Design review of a minibinder against a DUF7674 domain-containing protein

The target is a DUF7674 domain-containing protein from Bacillota, and the sequence used may be just one domain of it.

Target sequence: MEKGITKEQVMGLLLSACPSYSERWEKYLEENYEDGDEQLLYIDVADFANHIIEIYKLNETEEFEAVFEVIELLHIQGDEFVKELATIGLLEDIHLSLTDKQEHDFFVKYLKPESLQWWNYLFDFWSGKLFNERPKSPQLNTSLESSKKRTKKQRRDAKNGKKYK

Starting binder, 87 residues: MNEIRKLLKENGSLSISSLKKIVKKLKEEFKKMLKNVDDEIEEFIEKKGKARFSIDIDDIDDFDDPDDVQIILIILYKFIKVLKKFL

Modelled complex:
């Protein structure tokens, strides 16, 4: 509770919600990781998102309620890294894979309140270029964008010995 | 995503140095693609790039956290994916 969901816990939660991914995940690990390799979770969840799109196209959506409950949990109880990954990784990977408003509206029905808020940010950010629709409000997610900008700049200047005042 | 995994395998290990090399390669690809889209699309993409990247990614060698480099890589890859829809 006090420590939030960490990046090491994310794939376990997704696999529990989406058992159909288990065989693909084991093959993915075998093909892409060796002992001592750093975990690249943003890339890992992109493979998961591809599986979600694949089974959606096969009309095999039985696991989606549980999957999107986990994505909601990541937004609410994730640490700072996991909260960002839930939006910029998982939600955006799915969002950018969709080709029309009908597919978009299908996934919206599974989004819980926090996930829906961030999905709407993603739609507004891309200004509907993927679906030929205008965003409703670009300011909904301004704090996430600002936080990322300040963090990157602060780290670089600290590394170089500069001070912000 | 298969493209990123292929590039990682070519560099031998999942390391911050390997991630930085891929970022530089994708940055060159991104720049070439921007020259081939309409001015309206280029302006749109550049505005969105400034909103997602708080600093100039020409400074990628200054980052020492693999998580930050990974996020930059993924965001850049997504911009390339979006640009391909206009080409």
């Amino acid at each position: 509770m006090e420590k939030g969901i960490t990046k090491e816990q994310v794939m376990g939660l997704l696999l529990s919600a989406c058992p159909s991914y288990s065989e693909r995940w084991e093959k993915y690990l075998e093909e892409n990781y060796e002992d001592g390799d750093e975990q690249l979770l943003y890339i890992d969840v992109a493979d998961f998102a591809n599986h979600i799109i694949e089974i959606y196209k096969l009309n095999e959506t039985e696991e989606f309620e549980a999957v999107f409950e986990v994505i909601e949990l990541l937004h609410i109880q994730g640490d700072e890294f996991v909260k960002e990954l839930a939006t910029i990784g998982l939600l955006e990977d799915i969002h950018l894979s969709l080709t029309d408003k009908q597919e978009h509206d299908f996934f919206v029905k599974y989004l819980k309140p926090e996930s829906l808020q961030w999905w709407n940010y993603l739609f507004d950010f891309w200004s509907g270029k993927l679906f030929n629709e205008r965003p409703k409000s670009p300011q909904l997610n301004t704090s996430l964008e600002s936080s990322k900008k300040r963090t990157k700049k602060q780290r670089r200047d600290a590394k170089n010995g500069k001070k912000y005042k | 995503m298969n493209e990123i995994r292929k590039l990682l395998k070519e560099n031998g290990s999942l390391s911050i140095s390997s991630l930085k090399k891929i970022v530089k390669k994708l940055k060159e690809e991104f720049k070439k693609m921007l020259k081939n889209v309409d001015d309206e699309i280029e302006e749109f993409i550049e505005k969105k790039g400034k909103a997602r990247f708080s600093i100039d990614i020409d400074d990628i060698d200054d980052f020492d956290d693999p998580d930050d480099v990974q996020i930059i890589l993924i965001i850049l890859y997504k911009f390339i994916k979006v640009l391909k829809k206009f080409l």

The site is mostly helical. On the target it includes a nonpolar stretch at L40, Y42 and I43, the acidic pair E92 and D93 near L96, and the aromatic pair F125 and W126. All structures and outcomes here come from a prediction model, and real binding may differ. Each mutant is made from the baseline, the best binder so far, and its mutations are carried forward only if it ranks better.

1. Q70->S with F86->Y outperforms the starting design in silico and becomes the baseline. In helix 4 of the binder, Q70 lies against target L40 and Y42 and hydrogen bonds to the backbone of target L41 and Y42. The shorter serine gives up those bonds and sits against target L40 and I43, while Y86 only grazes target K129, which F86 rested on. The binder resettles, its L14 gaining target N32 and its R5 leaving target Y28. A small residue at 70 may allow a better fit, but neither mutation is tested alone.

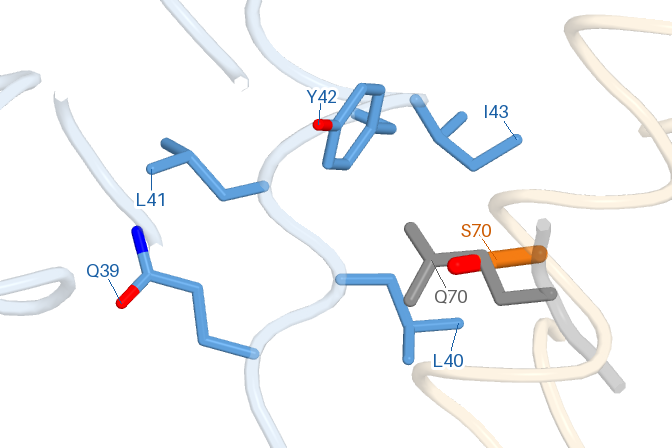
Q70->S beside target Q39, L40, L41, Y42 and I43, with the old side chain in gray, the new one in orange and target residues in blue. In every panel, a dashed line is a polar contact in that particular model; the text follows the consensus of the predictions, so the two can differ.

2. I4->V, E46->R and F53->Y together are far less likely to bind, by the model. None of the original side chains has a steady target contact. Afterward binder V4 reaches target I88, Y53 brushes target D93 and R46 still touches nothing consistently. The binder moves and its A51 leaves target F125, although these small changes hardly explain so large a drop.

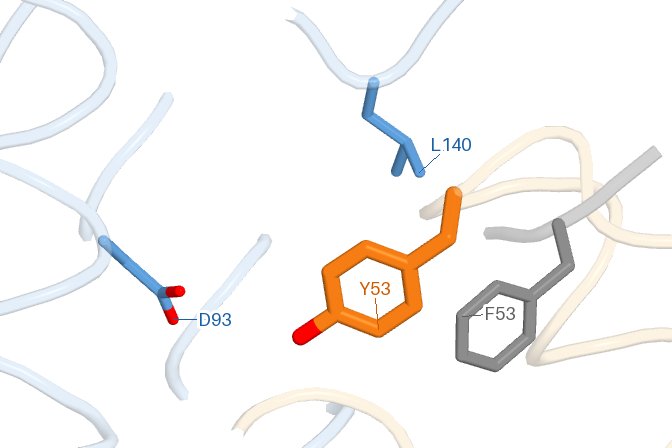
F53->Y with target D93 and L140, the old binder superposed on the new pose.

3. K47->I with S54->K ranks far worse in the prediction. Binder position 47, in helix 3, has no lasting target contact as either residue. Loop residue S54 lightly touches target R150, and lysine loses that contact, perhaps through charge repulsion. As the binder shifts, its F79 gains target F125 and its A51 loses it.

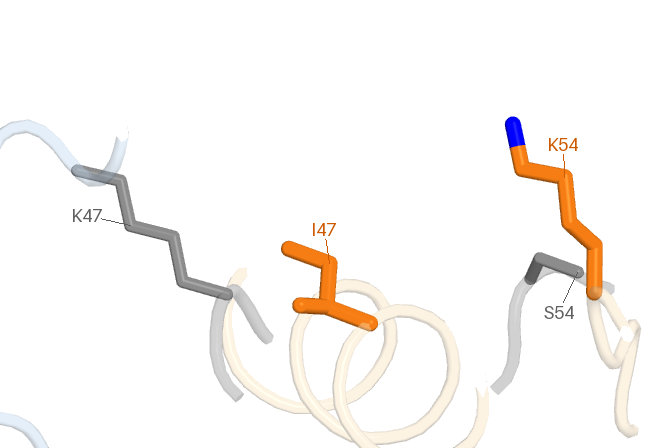
S54->K and K47->I, the old binder superposed on the new pose, with no target residue near enough to draw.

4. The combination of E40->K, F44->R and I75->F is predicted to be severely damaging, and the model finds no reliable placement for it. In the baseline, binder F44 in helix 3 rests against target K129, I75 grazes target I88, and E40 makes no steady contact. Arginine would put a positive charge beside that lysine, and phenylalanine at 75 may crowd the interface.

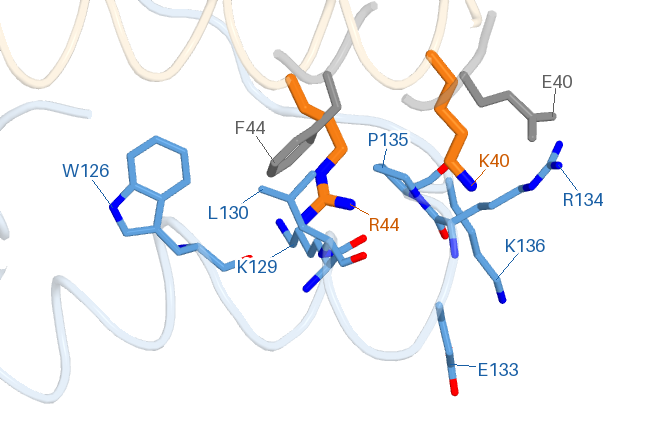
F44->R and E40->K overlaid on the earlier pose, with target W126, K129, L130 and E133 to K136.

5. With L14->T, D56->Y and K81->H, the binder underperforms badly in silico and has no dependable pose. Its loop residue L14 lies against target N32, Y33 and L40, a patch that the smaller, more polar threonine would probably cover less well. Binder K81 runs along target L96 and hydrogen bonds to target S97, a reach histidine may lack. Binder D56 has no regular partner.

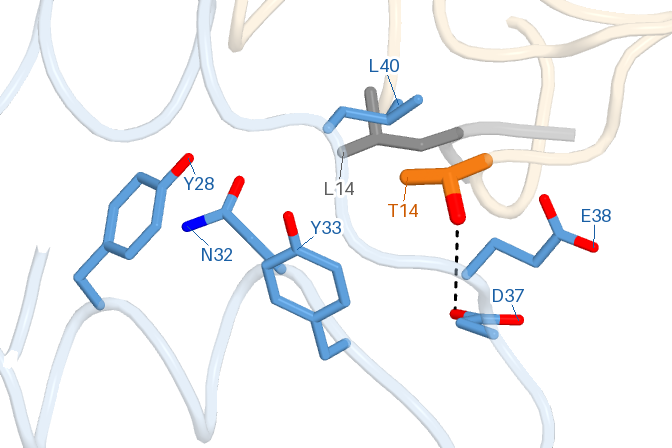
L14->T among target Y28, N32, Y33, D37, E38 and L40.

6. M1->Q, N2->Q and G49->K are predicted to be advantageous together, and this mutant becomes the baseline. Binder Q1 keeps the backbone hydrogen bond to target N50 but sheds the methionine's packing against target A46, N50 and D93. Q2 loses a faint contact with target N50, and position 49 stays free of steady contacts. The binder adjusts, and its I55 gains target K148. The mutated residues' contacts do not explain the gain, though replacing glycine could stabilize helix 3.

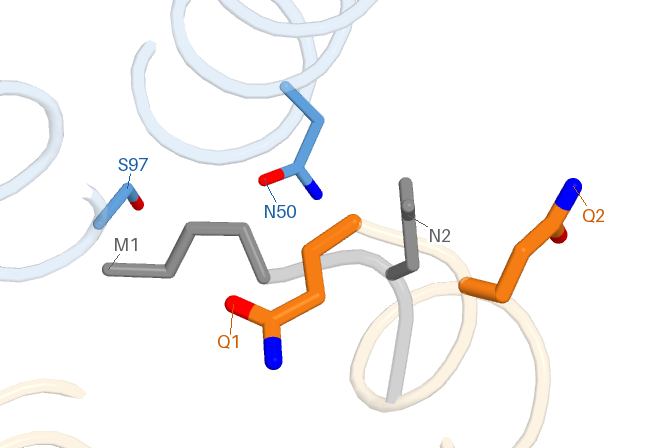
M1->Q and N2->Q with target N50 and S97, the old binder superposed on the new pose.

7. K35->E with F79->W is much less likely to bind, by the model, which cannot settle on a complex. Binder K35, in helix 2, has no steady target contact, whereas F79, in helix 4, sits against target W126. Tryptophan remains aromatic, but its larger ring may not fit there. The charge reversal at 35 could also disturb the binder itself.

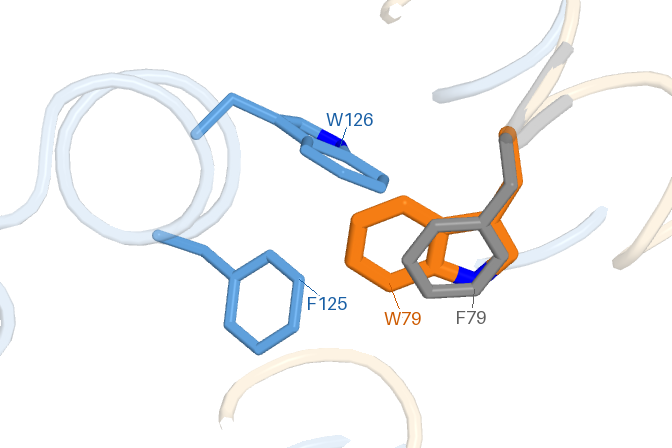
F79->W overlaid on the earlier pose, next to target F125 and W126.

8. K35->E, E46->R and F79->W also rank far below the baseline, again with no trustworthy predicted pose. This is the previous mutant plus an arginine in helix 3, where binder E46 has no steady target contact. The addition brings no rescue, and the fit of binder residue 79 against target W126 remains a plausible problem.

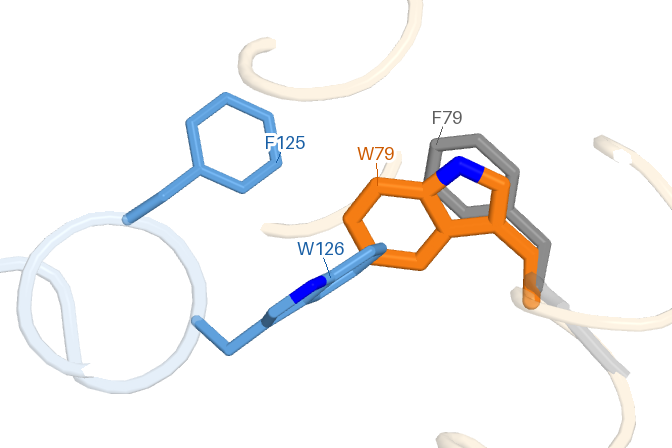
F79->W in this mutant, overlaid on the earlier pose with target F125 and W126.

9. F44->E, L83->V and K85->A are predicted to be very damaging as a set. In this baseline, binder F44 lies against target W126, while the glutamate only skims target F131. Alanine removes the light contact of binder K85 with target L96 and L98, and position 83 engages the target in neither form. The binder slides, its A51 leaving target F125 and its I55 leaving target L144 and K148. Trading an aromatic contact for a charge is a likely contributor.

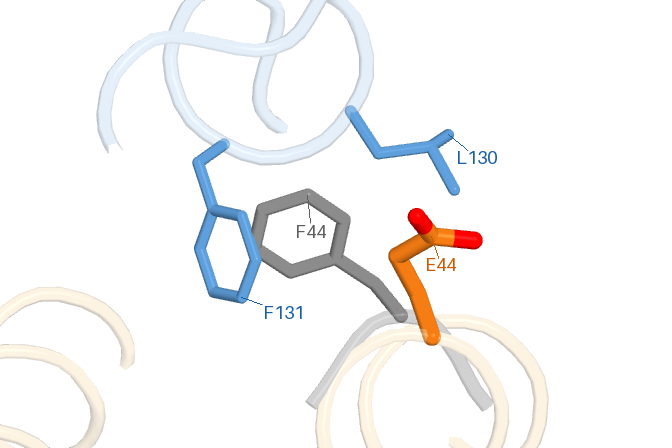
F44->E with target L130 and F131, the old binder superposed on the new pose.

10. The mutant carrying S13->D, K48->Y and S70->A underperforms heavily in silico, and its placement is uncertain. Binder K48, in helix 3, lies along target F125 and hydrogen bonds to its backbone, a pairing that a rigid tyrosine is unlikely to reproduce. Aspartate at 13 would bring a like charge near target E34, which binder S13 grazes. Alanine removes the hydroxyl of binder S70 beside target L40 and I43.

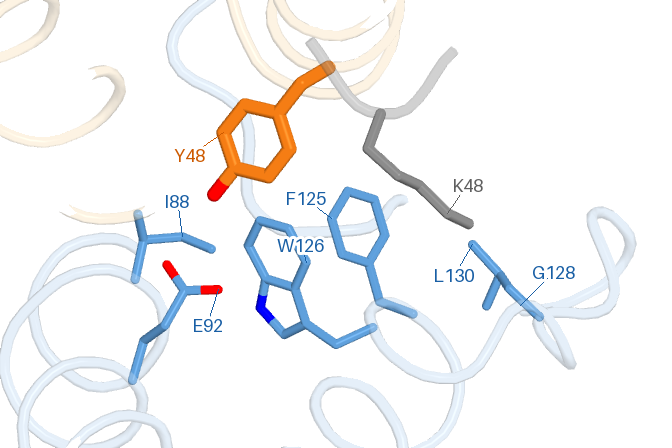
K48->Y overlaid on the earlier pose, with target I88, E92, F125, W126, G128 and L130.

11. F53->S with D67->S ranks much worse, and the model cannot place it with confidence. The binder's loop residue F53 rests on target L144, and its D67 forms a salt bridge with target K7. Serine supplies neither the nonpolar surface nor the charge. Removing the like-charge approach of binder D67 to target E38 is apparently not enough to compensate.

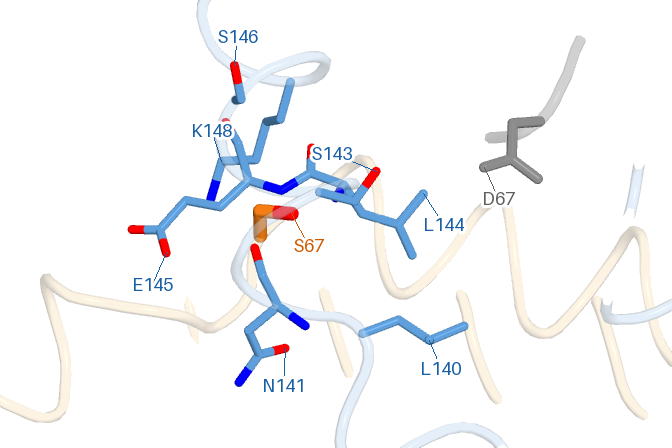
D67->S overlaid on the earlier pose, with target L140, N141, S143 to S146 and K148.

12. L8->F, F53->Y and I55->V make the binder far less likely to bind, by the model, and leave no well-defined complex. Binder F53 and I55 both cover target L144, with I55 also meeting target E145 and K148. An added hydroxyl and a shorter side chain could loosen this fit. In helix 1, binder L8 only brushes target N32 and I43, and phenylalanine may be too bulky there.

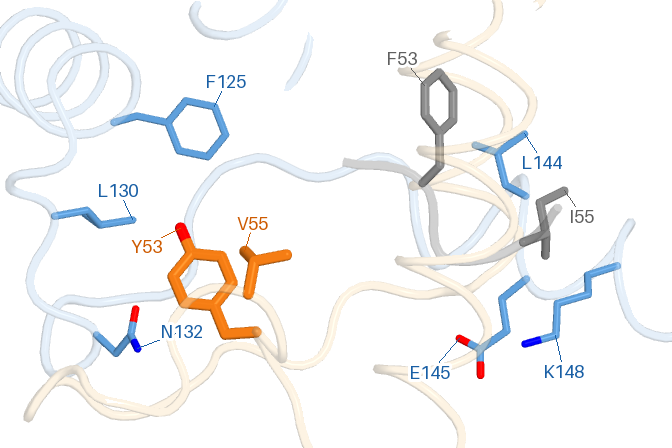
F53->Y and I55->V overlaid on the earlier pose, with target F125, L130, N132, L144, E145 and K148.

13. F53->Y with I71->H is predicted to be highly damaging. The binder adopts a different pose, in which its Y53 has no steady contact to replace that of F53 with target L144. Binder H71, in helix 4, still meets target Y42 as the isoleucine did. Both mutations add polarity at nonpolar contacts, so either could be responsible.

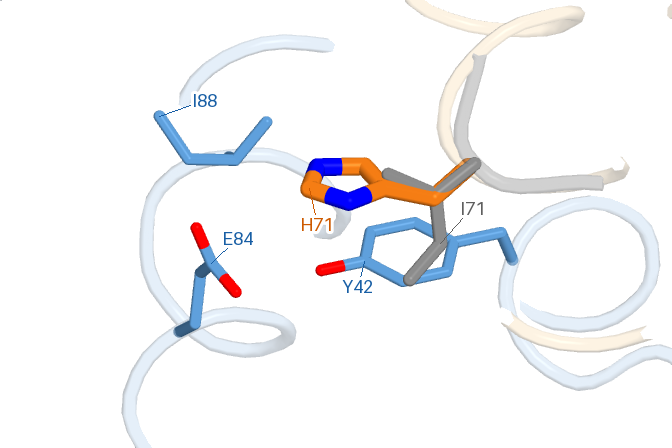
I71->H with target Y42, E84 and I88, the old binder superposed on the new pose.

14. K48->R with K78->W falls far below the baseline in silico, without a credible pose. Binder K78, in helix 4, forms salt bridges with target E92 and D93, hydrogen bonds to the backbone of target I88, and lies along target E92 and L96. Bulky, neutral tryptophan cannot make those salt bridges, which makes it the stronger suspect. Arginine at 48 keeps the charge but may alter the hydrogen bond to target F125.

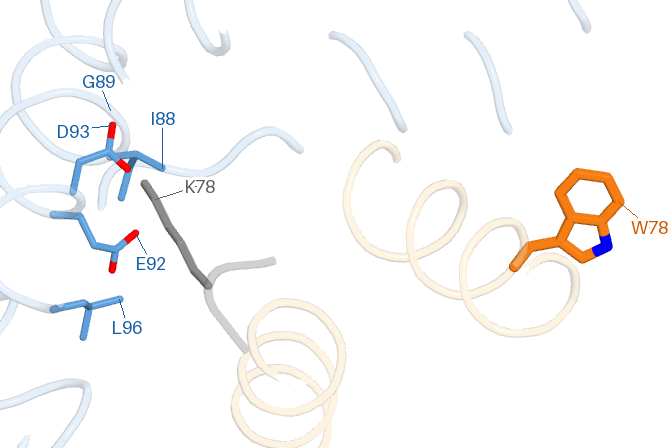
K78->W overlaid on the earlier pose, among target I88, G89, E92, D93 and L96.

15. K35->E with I71->H ranks far worse in the model. Binder position 35 stays clear of the target, and H71 again touches target Y42. The binder shifts so that its D67 gains target F81, while its A51 loses target F125 and its I55 loses target L144 and K148. Histidine features in the large drops both here and in mutant 13, suggesting that it suits this spot less than isoleucine, though it is never tested alone.

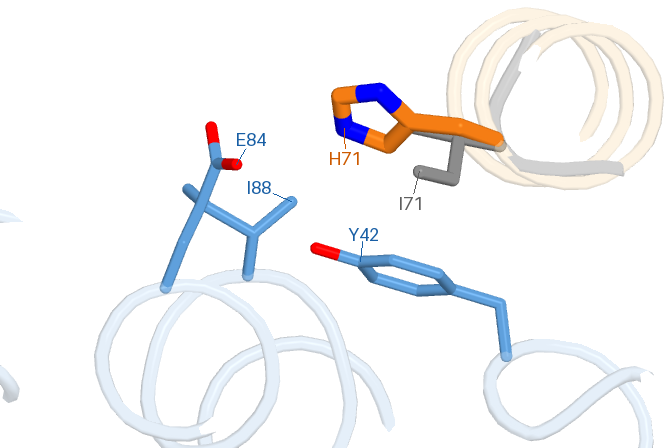
I71->H in this mutant, with target Y42, E84 and I88 and the old binder superposed on the new pose.

16. A51->S with R52->M underperforms by a wide margin in silico. Both original residues lie in binder helix 3 against target F125, and R52 also forms a salt bridge with target E92. Serine keeps only a faint contact, while methionine covers target F125 and W126 but cannot pair with the acid. Binder I55 also leaves target L144 and K148, and binder S70 leaves target L40. The added nonpolar contact seems a poor exchange for these losses.

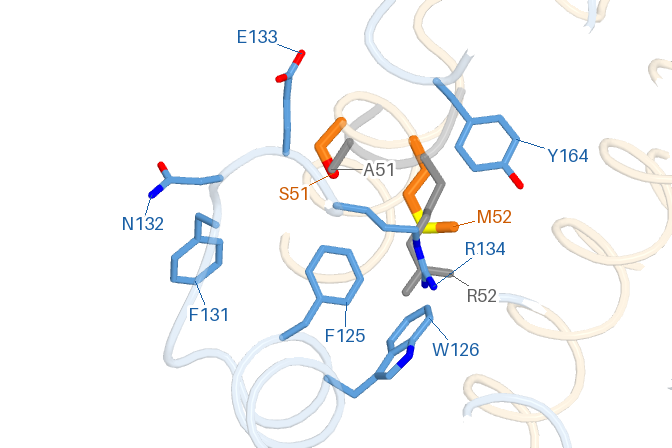
R52->M and A51->S with target F125, W126, F131 to R134 and Y164.

17. Q1->W, I55->Y and D65->I are together predicted to be severely damaging, with no reliable arrangement of the two chains. Binder Q1 bonds to target N50 through its backbone, which tryptophan could in principle still do. Isoleucine at 65 removes a like charge near target E38. Tyrosine at 55 may be the costlier change, since it puts a large ring where isoleucine fits against target L144, E145 and K148.

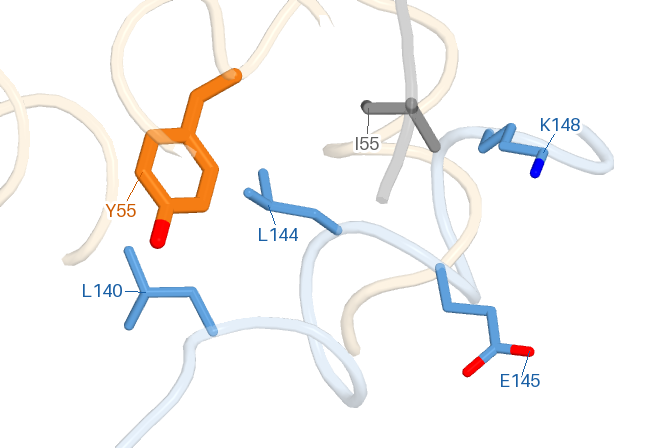
I55->Y overlaid on the earlier pose, with target L140, L144, E145 and K148.

18. I55->D, D67->L and K81->F yield a binder far less likely to bind, by the model, and its pose is unresolved. Aspartate at 55 would replace a nonpolar contact with a negative charge beside target L144 and E145. Leucine at 67 cannot keep the salt bridge to target K7, and phenylalanine at 81 cannot keep the side-chain hydrogen bond to target S97. Any of these could account for the drop.

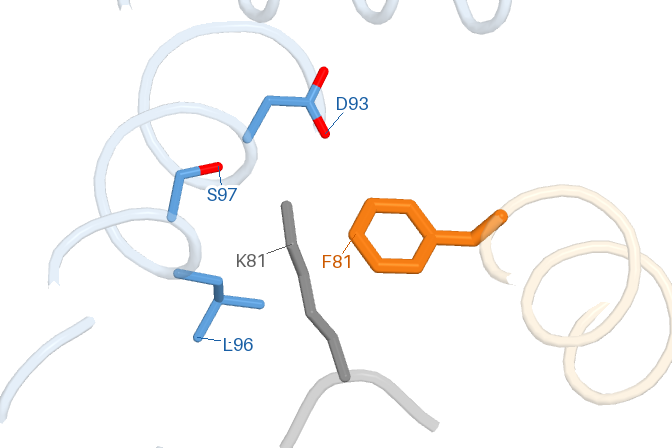
K81->F overlaid on the earlier pose, with target D93, L96 and S97.

The best design is mutant 6, which carries M1->Q, N2->Q, G49->K, Q70->S and F86->Y. It ranks better than the starting design, and its interface is predicted with confidence.

Final sequence: QQEIRKLLKENGSLSISSLKKIVKKLKEEFKKMLKNVDDEIEEFIEKKKKARFSIDIDDIDDFDDPDDVSIILIILYKFIKVLKKYL

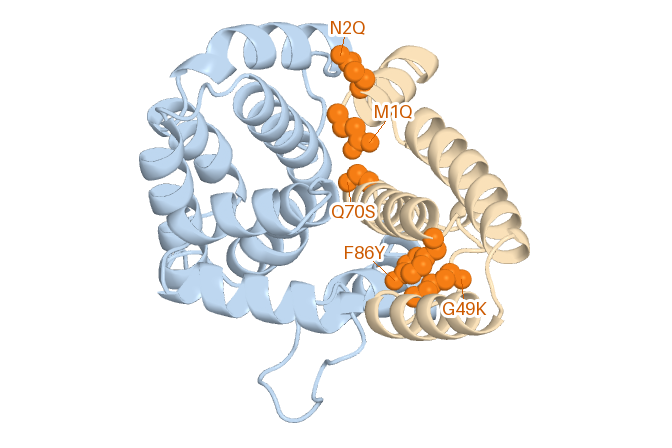
The whole final complex, with the target in pale blue, the binder in pale orange and side chains that differ from the start as orange spheres.

Every mutant combines mutations, so the preferences at single positions are inferences. The predictions favor a binder that covers the target's nonpolar patches with closely fitting side chains. Binder F44, F79 and V82 meet target W126, A51 meets target F125, and F53 and I55 meet target L144. Binder L14, I71 and I74 cover the stretch around target L40, Y42 and I43, where the small S70 also sits.

The predictions also favor keeping the binder's polar partners for this site. These are K78 for target E92 and D93, R52 for target E92, D67 for target K7, K48 for the backbone of target F125, and K81 for target S97. Glutamine at binder positions 1 and 2, lysine at 49 and tyrosine at 86 fit the best model without making steady side-chain contacts.

The changes to avoid, by the model, are added charge or polarity at binder positions 14, 44, 51, 53 and 71, a larger ring at 79, and loss of the charges at 52, 67 and 78. At position 55 the predictions favor keeping isoleucine, since smaller, larger and acidic replacements all appear only in mutants that rank far worse.